# Designing a minibinder against a Citricoccus HtaA domain

The target was an HtaA domain-containing protein from Citricoccus, possibly a single domain of it. The site consisted mostly of loops, mixing exposed hydrophobic side chains with acidic ones.

Target sequence: MTTTQIGLLWGVHARFRGYLERLEDGRIEVSDGALIDPDQRIFFPAMAEEPGCFAGAVHFTGHHGMLALTLARPQLMDGLLTVEDPFPDSVPGARLDVVVVRETDGTTTLTEAGADLFLGTYAPGMSFDPVTVTCGGNG

Starting 80-residue minibinder: MTLTITLNEEYENEGKKYRLVTLTFTDDETGFVATMEMWIEIDDDDDDDDVDAIKKKLKKDRGYKYFLARFNERVEELKN

Predicted structure:
């Protein structure tokens, strides 16, 4: 019997994950309670008593330190998925809009701010992986 | 440092046009090279953007500034 845990399940972007997996020094690592499932999707645990807020972080690194990207503490509110703004020029507590989420099926498209997060690799309006609020976890 | 910009395909979303560019950074002293690709918004008034217009837009781009800062850090490590 496994412990059931509510959270946000998101693969971020399959092509981006595939790119990192092919790098000699590419790494995808999680912290603060996030988990990676066998299909390479990231599970962010729901925060107690805060609807739409999730704990955890995923860290993408590679290219001898030229690539270092963090998605932390996502929030899904009103069809918008945000994360803590990871850029050095952000103020404490700032959020960054990553993707617009269609609530009927969880499909996502990249926002203009989200494009900055991925260093312009993907244009605004491009599809990212779908999101699901689900029961998950390793037991 | 030398920045080489290669112009690639276009993309349009919600009336805005974007140019895919390849940016190649070369440090002349150490020979260190790094590349990135990025989509840059371009003006509707031009059929093709020129490199100088793209360079001006890059100076305001958060991703570009972050990548350039990391490039300079790696170059300084190689000099020491």
């Amino acid at each position: 019997m496994t412990t059931t845990q509510i959270g946000l399940l998101w693969g971020v972007h399959a092509r981006f994950r595939g790119y990192l997996e092919r790098l000699e020094d590419g790494r995808i690592e999680v912290s603060d309670g996030a988990l990676i499932d066998p299909d390479q999707r990231i599970f962010f645990p729901a925060m107690a008593e805060e609807p739409g807020c999730f704990a955890g972080a995923v860290h993408f690194t590679g290219h001898h330190g030229m690539l270092a990207l963090t998605l932390a503490r996502p929030q899904l509110m009103d069809g918008l998925l945000t994360v803590e703004d990871p850029f050095p020029d952000s103020v404490p507590g700032a959020r960054l809009d990553v993707v617009v989420v269609r609530e009927t099926d969880g499909t996502t498209t990249l926002t203009e701010a989200g494009a900055d997060l991925f260093l312009g690799t993907y244009a605004p309006g491009m599809s990212f992986d779908p999101v699901t609020v689900t029961c998950g976890g390793n037991g | 440092m030398t920045l080489t910009i290669t112009l690639n395909e276009e993309y349009e979303n919600e009336g805005k046009k974007y140019r895919l560019v390849t940016l190649t950074f070369t440090d002349d002293e150490t020979g260190f090279v790094a590349t990135m690709e990025m989509w840059i918004e371009i003006d509707d008034d031009d059929d093709d953007d020129d490199v100088d217009a793209i360079k001006k837009k890059l100076k305001k781009d958060r991703g570009y500034k972050y990548f350039l800062a990391r490039f300079n850090e790696r170059v300084e490590e190689l000099k020491n």

All structures and binding effects here came from computer prediction, with none measured at the bench. Each variant was built on, and compared with, the best design up to that point: the working design.

## The binder's strands and second helix

The first variant had glutamate in place of Lys16 and phenylalanine in place of Tyr18 on strand 2, plus threonine in place of Arg62 on helix 2. Its predicted binding trailed that of the starting design. Lys16 had paired with target Glu112, Tyr18 had touched target Pro124, and Arg62 had bridged to target Asp85 and Asp89. The variant could not be placed reliably, though losing positive charge near those acids was a plausible cause.

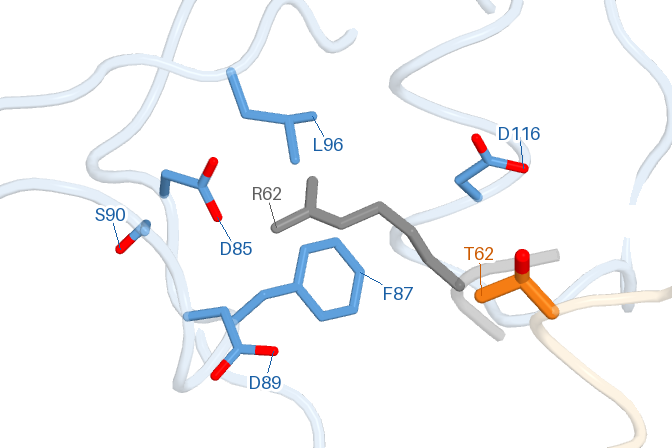
Threonine in place of Arg62 near target Asp85, Phe87 and Asp89, with the old side chain gray, the new one orange and target residues blue. Only one of the repeated predictions is pictured each time, with dashes for its possible hydrogen bonds; some don't hold up in repeat predictions, and the text doesn't count them.

In silico, phenylalanine in place of Glu37 on strand 3, with tyrosine in place of Arg74 on helix 2, raised affinity. Position 37 only grazed the target before and after, whereas Tyr74 settled against target His64, which arginine had merely brushed. Ring contact may have helped, as may removing an acid near an acidic surface. This became the working design.

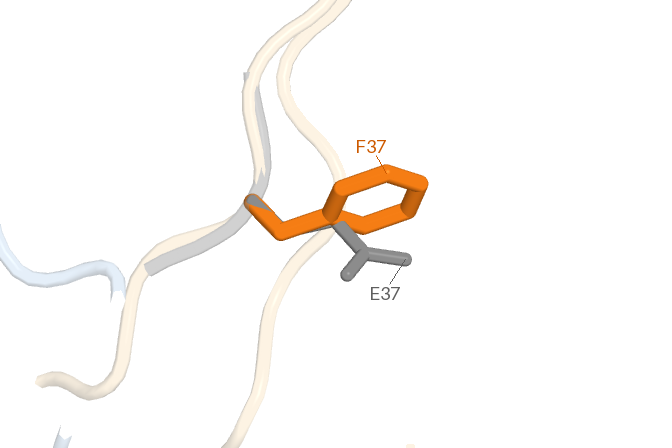
Phenylalanine in place of Glu37, with no target residue near enough to draw.

With isoleucine in place of Asn13, phenylalanine in place of Tyr18 and tryptophan in place of Ala34, all on the strands, predicted recognition was intact. Ile13 traded a hydrogen bond to the target's Pro124 backbone for contact with its Gly125. Phe18 still met target Pro124, and Trp34 reached target His63 as well as Met66. The extra bulk brought no evident benefit, and the working design stayed.

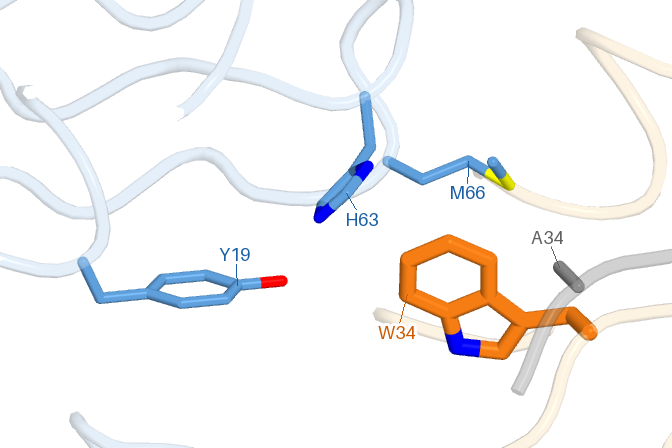
Tryptophan in place of Ala34, beside target Tyr19, His63 and Met66.

Lysine in place of Met38, phenylalanine in place of Tyr66 and valine in place of Phe71 were together predicted to enhance affinity greatly. On strand 3, Met38 had rested on target Gly120, while Lys38 formed a salt bridge with target Asp116. On helix 2, Phe66 gave up tyrosine's hydrogen bond to the target's Ala68 backbone and its contact with Leu119, but lay against target Phe87, Pro88 and Asp89. Val71 still touched target Met66, and binder Tyr18 gained a hydrogen bond to target Glu112. The new charge pair was an attractive explanation, though it was not isolated. All three substitutions were carried forward.

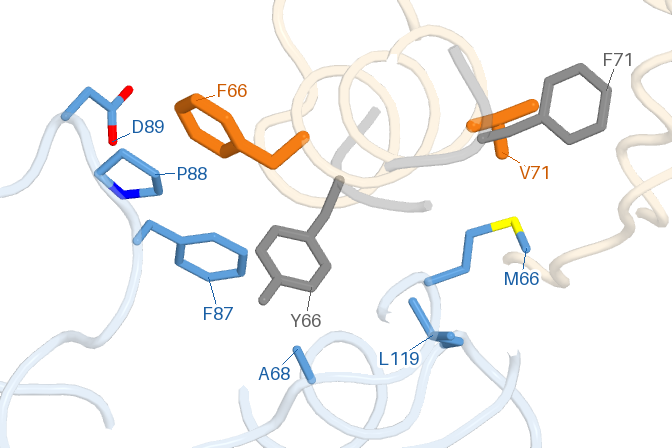
Phenylalanine in place of Tyr66 and valine in place of Phe71, with target Met66, Phe87 and Pro88 among the neighbors.

## The sheet and the target's 119–125 loop

Glutamine in place of Leu20 and glycine in place of Ala34 probably left the binder holding on just as tightly, by the prediction. Position 20, on strand 2, made no lasting target contact either way, and glycine lost only a glancing touch on target Met66. Neither was adopted.

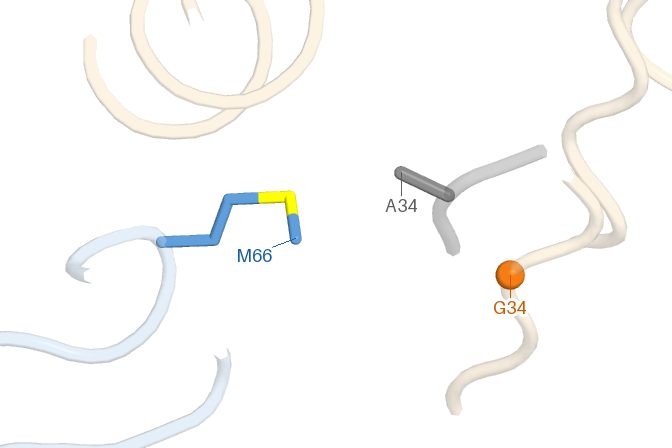
Glycine in place of Ala34, near target Met66.

Predicted binding with valine in place of Asn13 and leucine in place of Phe37 fell far behind the working design's. Position 13 remained peripheral, and Leu37 kept both the backbone hydrogen bond to target Leu119 and the contact with target Gly120 that Phe37 now made. Binder Tyr11 lost its hydrogen bond to target Pro124, but the contacts hardly explained so large a drop.

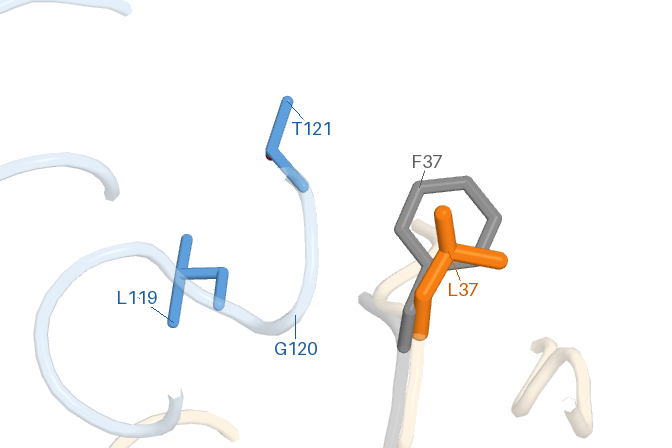
Leucine in place of Phe37, alongside target Leu119, Gly120 and Thr121.

In silico, glutamine in place of Glu14, glycine in place of Ala34 and serine in place of Trp39 lowered affinity sharply. Gln14, in a loop, barely reached the target, and Gly34 had been tolerated before. Suspicion therefore fell on strand 3's Trp39, which had hydrogen-bonded to the target's Gly120 backbone and covered its Ala123 and Pro124. Serine kept none of this.

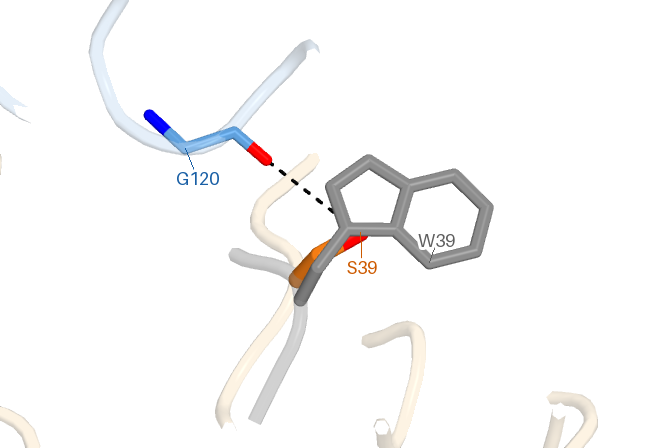
Serine in place of Trp39 near target Gly120, with the old binder laid onto the new pose.

With leucine in place of Tyr11 on strand 1, modelled recognition was unchanged. Tyrosine had leaned on target Ala123 and hydrogen-bonded to the target's Pro124 backbone, while leucine only skimmed both. That bond thus seemed dispensable, although the working design kept Tyr11.

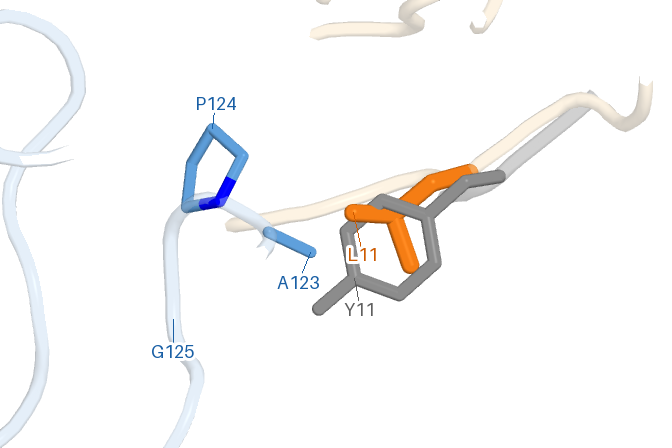
Leucine in place of Tyr11, by target Ala123, Pro124 and Gly125.

## Helix 2 and the target's loops at 64–66 and 85–90

Isoleucine in place of Phe66 and tyrosine in place of Phe67 were predicted to reduce affinity. Ile66 kept target Phe87 but lost Pro88 and Asp89, and Tyr67 kept target Met66 but lost Leu119. Thinner coverage of this largely hydrophobic patch may have been responsible.

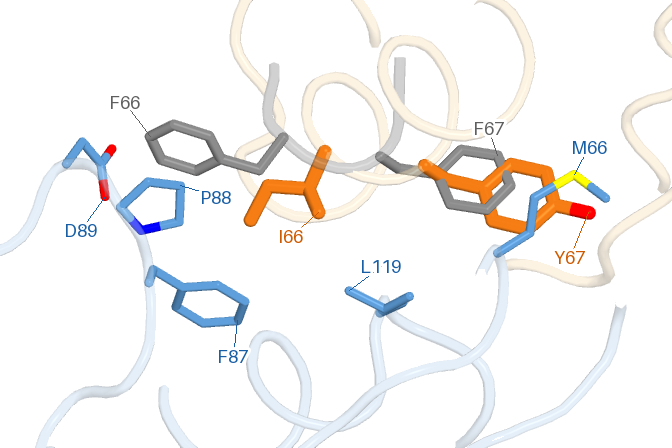
Isoleucine in place of Phe66 and tyrosine in place of Phe67, among target Met66, Phe87, Pro88, Asp89 and Leu119.

Histidine in place of Arg62 and threonine in place of Tyr74 probably left the binder much less tightly bound in the model. Histidine, shorter and mostly neutral, hydrogen-bonded to target Asp89 but lost arginine's salt bridges. Threonine lost tyrosine's contact with target His64 and most of that with Met66. A new bridge from binder Lys65 to target Asp89 evidently did not compensate.

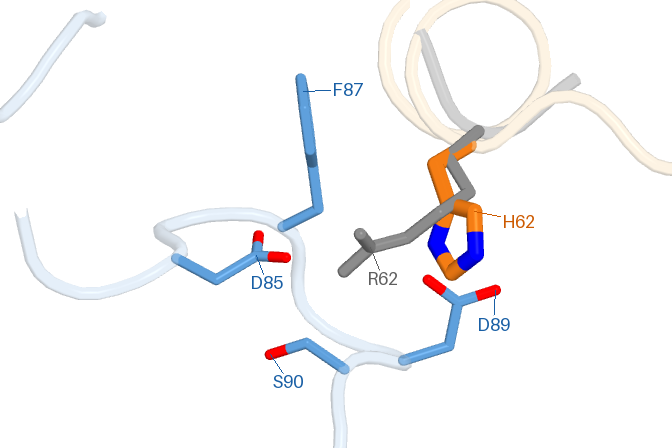
Histidine in place of Arg62, facing target Asp85, Phe87, Asp89 and Ser90.

Computed binding with threonine in place of Phe37 and leucine in place of Arg62 lagged far behind the working design's. Thr37 lost the backbone pairing with target Leu119. Leu62 still touched target Phe87 but offered no charge to the neighboring aspartates. Either loss could have mattered.

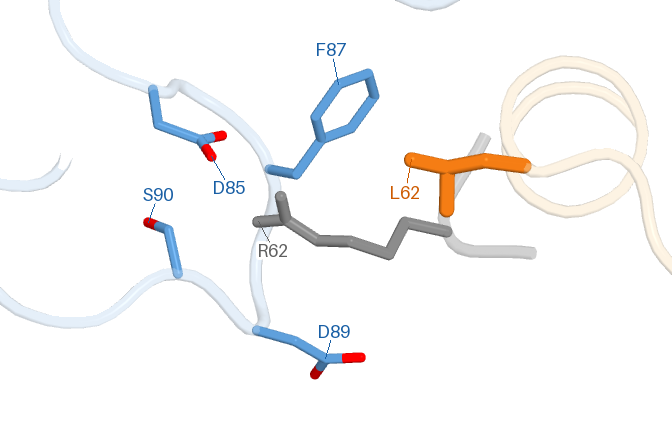
Leucine in place of Arg62, near target Asp85, Phe87, Asp89 and Ser90.

In silico, isoleucine in place of Phe66, this time alone, lowered affinity. Of the ring's target partners, Phe87, Pro88 and Asp89, only Pro88 remained. A flat aromatic face apparently spanned this loop better than a branched chain.

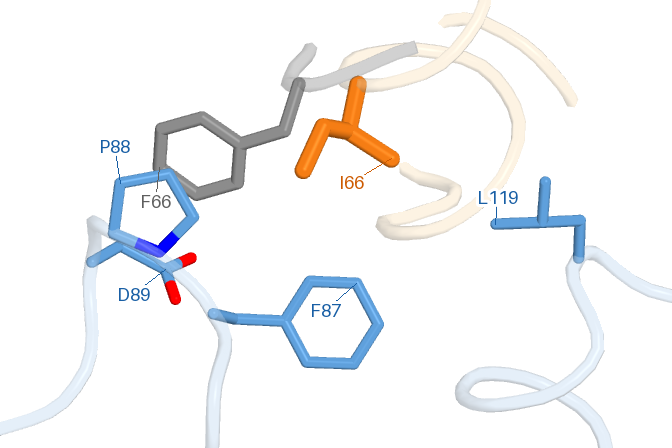
Isoleucine in place of Phe66, with target Phe87, Pro88, Asp89 and Leu119.

With phenylalanine in place of Val71, restoring the original residue, predicted recognition was better. Both side chains touched target Met66, but now binder Ala34 did too, and binder Tyr74 left that methionine and hydrogen-bonded to target His64. The larger ring may have seated this region more snugly, suggesting that the earlier gain had come despite the valine. This became the working design.

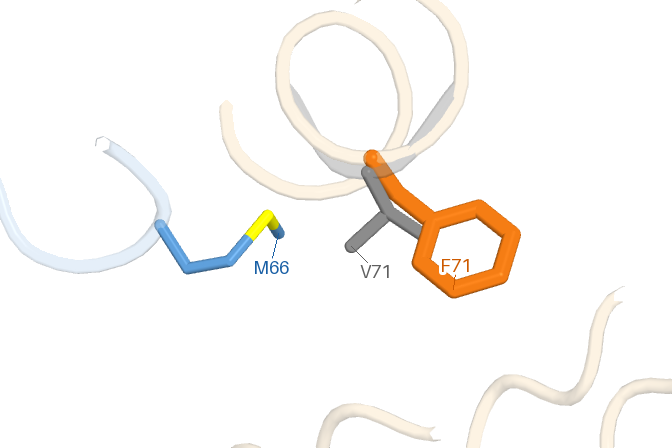
Phenylalanine in place of Val71, next to target Met66.

## Across the sheet and helix

Methionine in place of Lys38 and serine in place of Trp39 were predicted to reduce affinity severely. The substitutions removed the charge that paired with target Asp116 and the ring that covered target Gly120, Ala123 and Pro124. No dependable arrangement of the complex emerged, so new contacts could not be read.

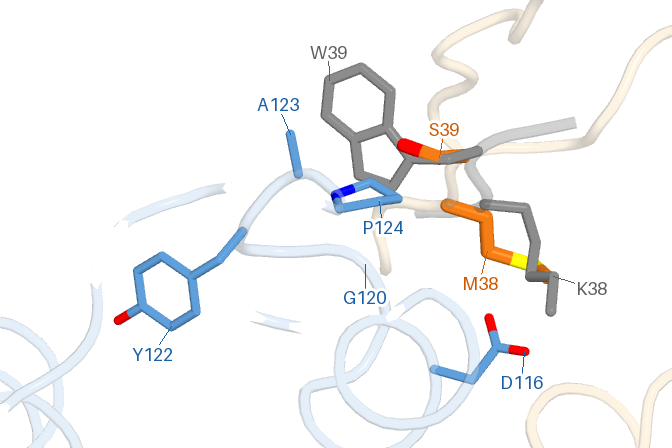
Serine in place of Trp39 and methionine in place of Lys38, laid onto the earlier design's pose near target Asp116, Gly120 and Pro124.

Valine in place of Ile5 probably left modelled binding just as tight. Neither residue at this strand 1 position engaged the target consistently, and the working design stayed as it was.

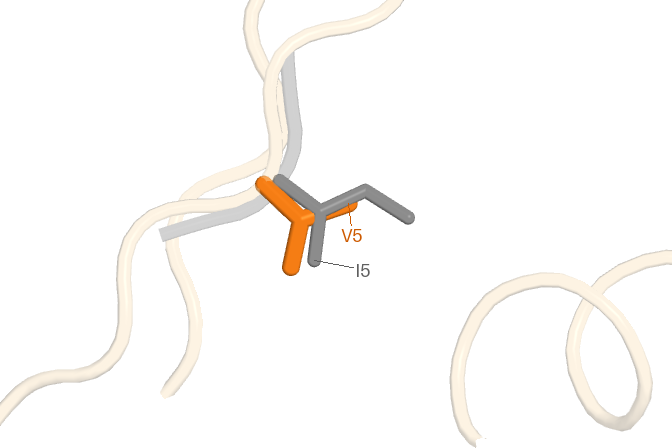
Valine in place of Ile5, with no target residue within drawing range.

Predicted binding with serine in place of Trp39 alone fell far short of the working design's. Serine lost the hydrogen bond to target Gly120 and only brushed target Ala123 and Pro124, while binder Tyr11 and Tyr18 also lost contacts with that proline. Tryptophan's broad ring and NH donor appeared to anchor this loop, consistent with both earlier Ser39 variants.

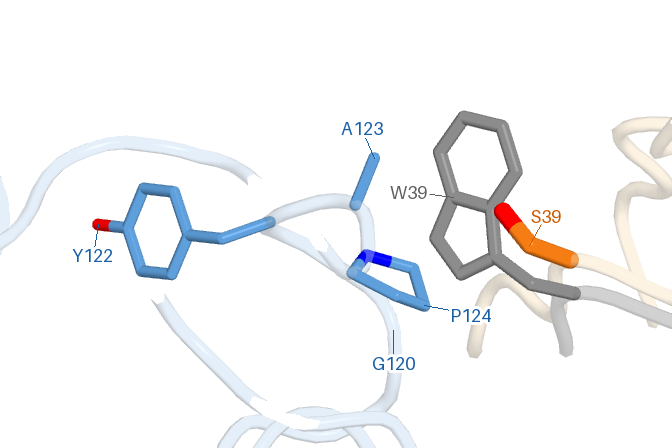
Serine in place of Trp39, opposite target Gly120, Tyr122, Ala123 and Pro124.

In silico, isoleucine in place of Tyr18 and glutamine in place of Phe67 lowered affinity. Ile18 lost tyrosine's hold on target Glu112 and Pro124. Gln67 still met target Met66 and Leu119 and added a hydrogen bond to the methionine's backbone, though a polar amide may have suited those greasy neighbors poorly. The two effects could not be separated.

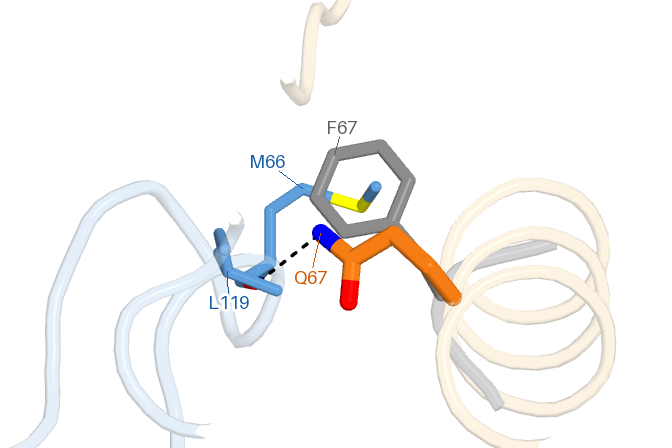
Glutamine in place of Phe67, near target Met66 and Leu119.

With histidine in place of Arg62 and tyrosine in place of Phe67, predicted recognition was poorer. His62 made only faint contact and no salt bridges. Tyr67 kept phenylalanine's contacts and added a hydrogen bond to target Thr121, which made the missing charge the likelier cause.

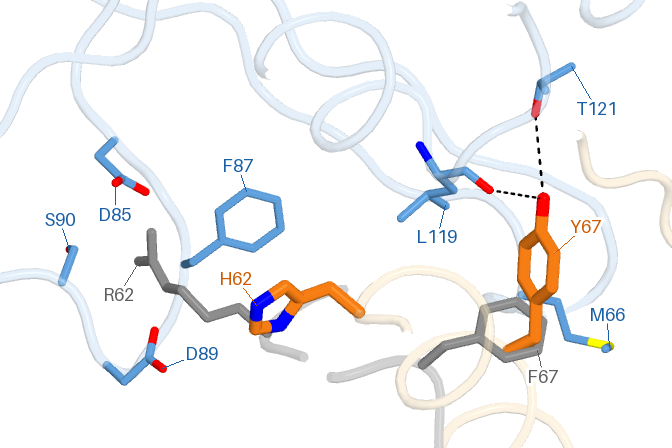
Histidine in place of Arg62 and tyrosine in place of Phe67, with target Met66, Asp85, Asp89 and Thr121 among those drawn.

## What the predictions favored

The best design overall was the variant that restored Phe71. It differed from the start by Phe37, Lys38, Phe66 and Tyr74, and was predicted to bind far better, with a confidently modelled interface.

Final sequence: MTLTITLNEEYENEGKKYRLVTLTFTDDETGFVATMFKWIEIDDDDDDDDVDAIKKKLKKDRGYKFFLARFNEYVEELKN

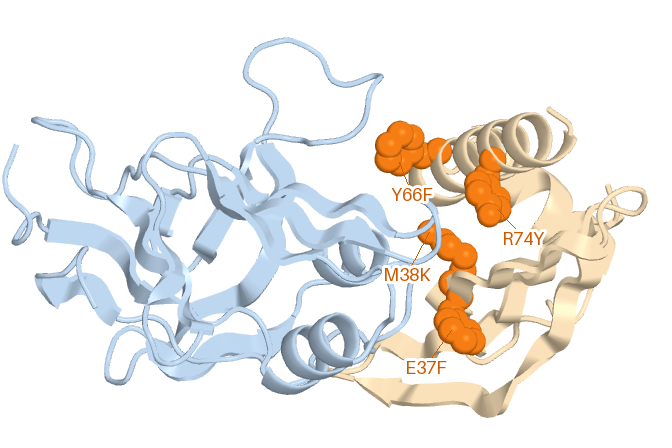
The final complex, target pale blue and binder pale orange, with side chains that differ from the start as orange spheres.

The predictions favored aromatic side chains against the target's loops. Single substitutions supported binder Trp39 over target Gly120, Ala123 and Pro124, binder Phe66 against target Phe87 and Pro88, and binder Phe71 on target Met66. Combined substitutions also pointed to keeping the binder's Tyr18, Phe37, Phe67 and Tyr74.

The target's acids appeared to want positive partners: binder Arg62 for Asp85 and Asp89, Lys38 for Asp116, and Lys16 for Glu112, though none was tested alone. Binder positions 5, 11, 20 and 34 tolerated the replacements tried. The changes to avoid, as predicted, were shrinking the rings at binder positions 39, 66 and 71 and, less certainly, removing the positive charges that faced the target's acids.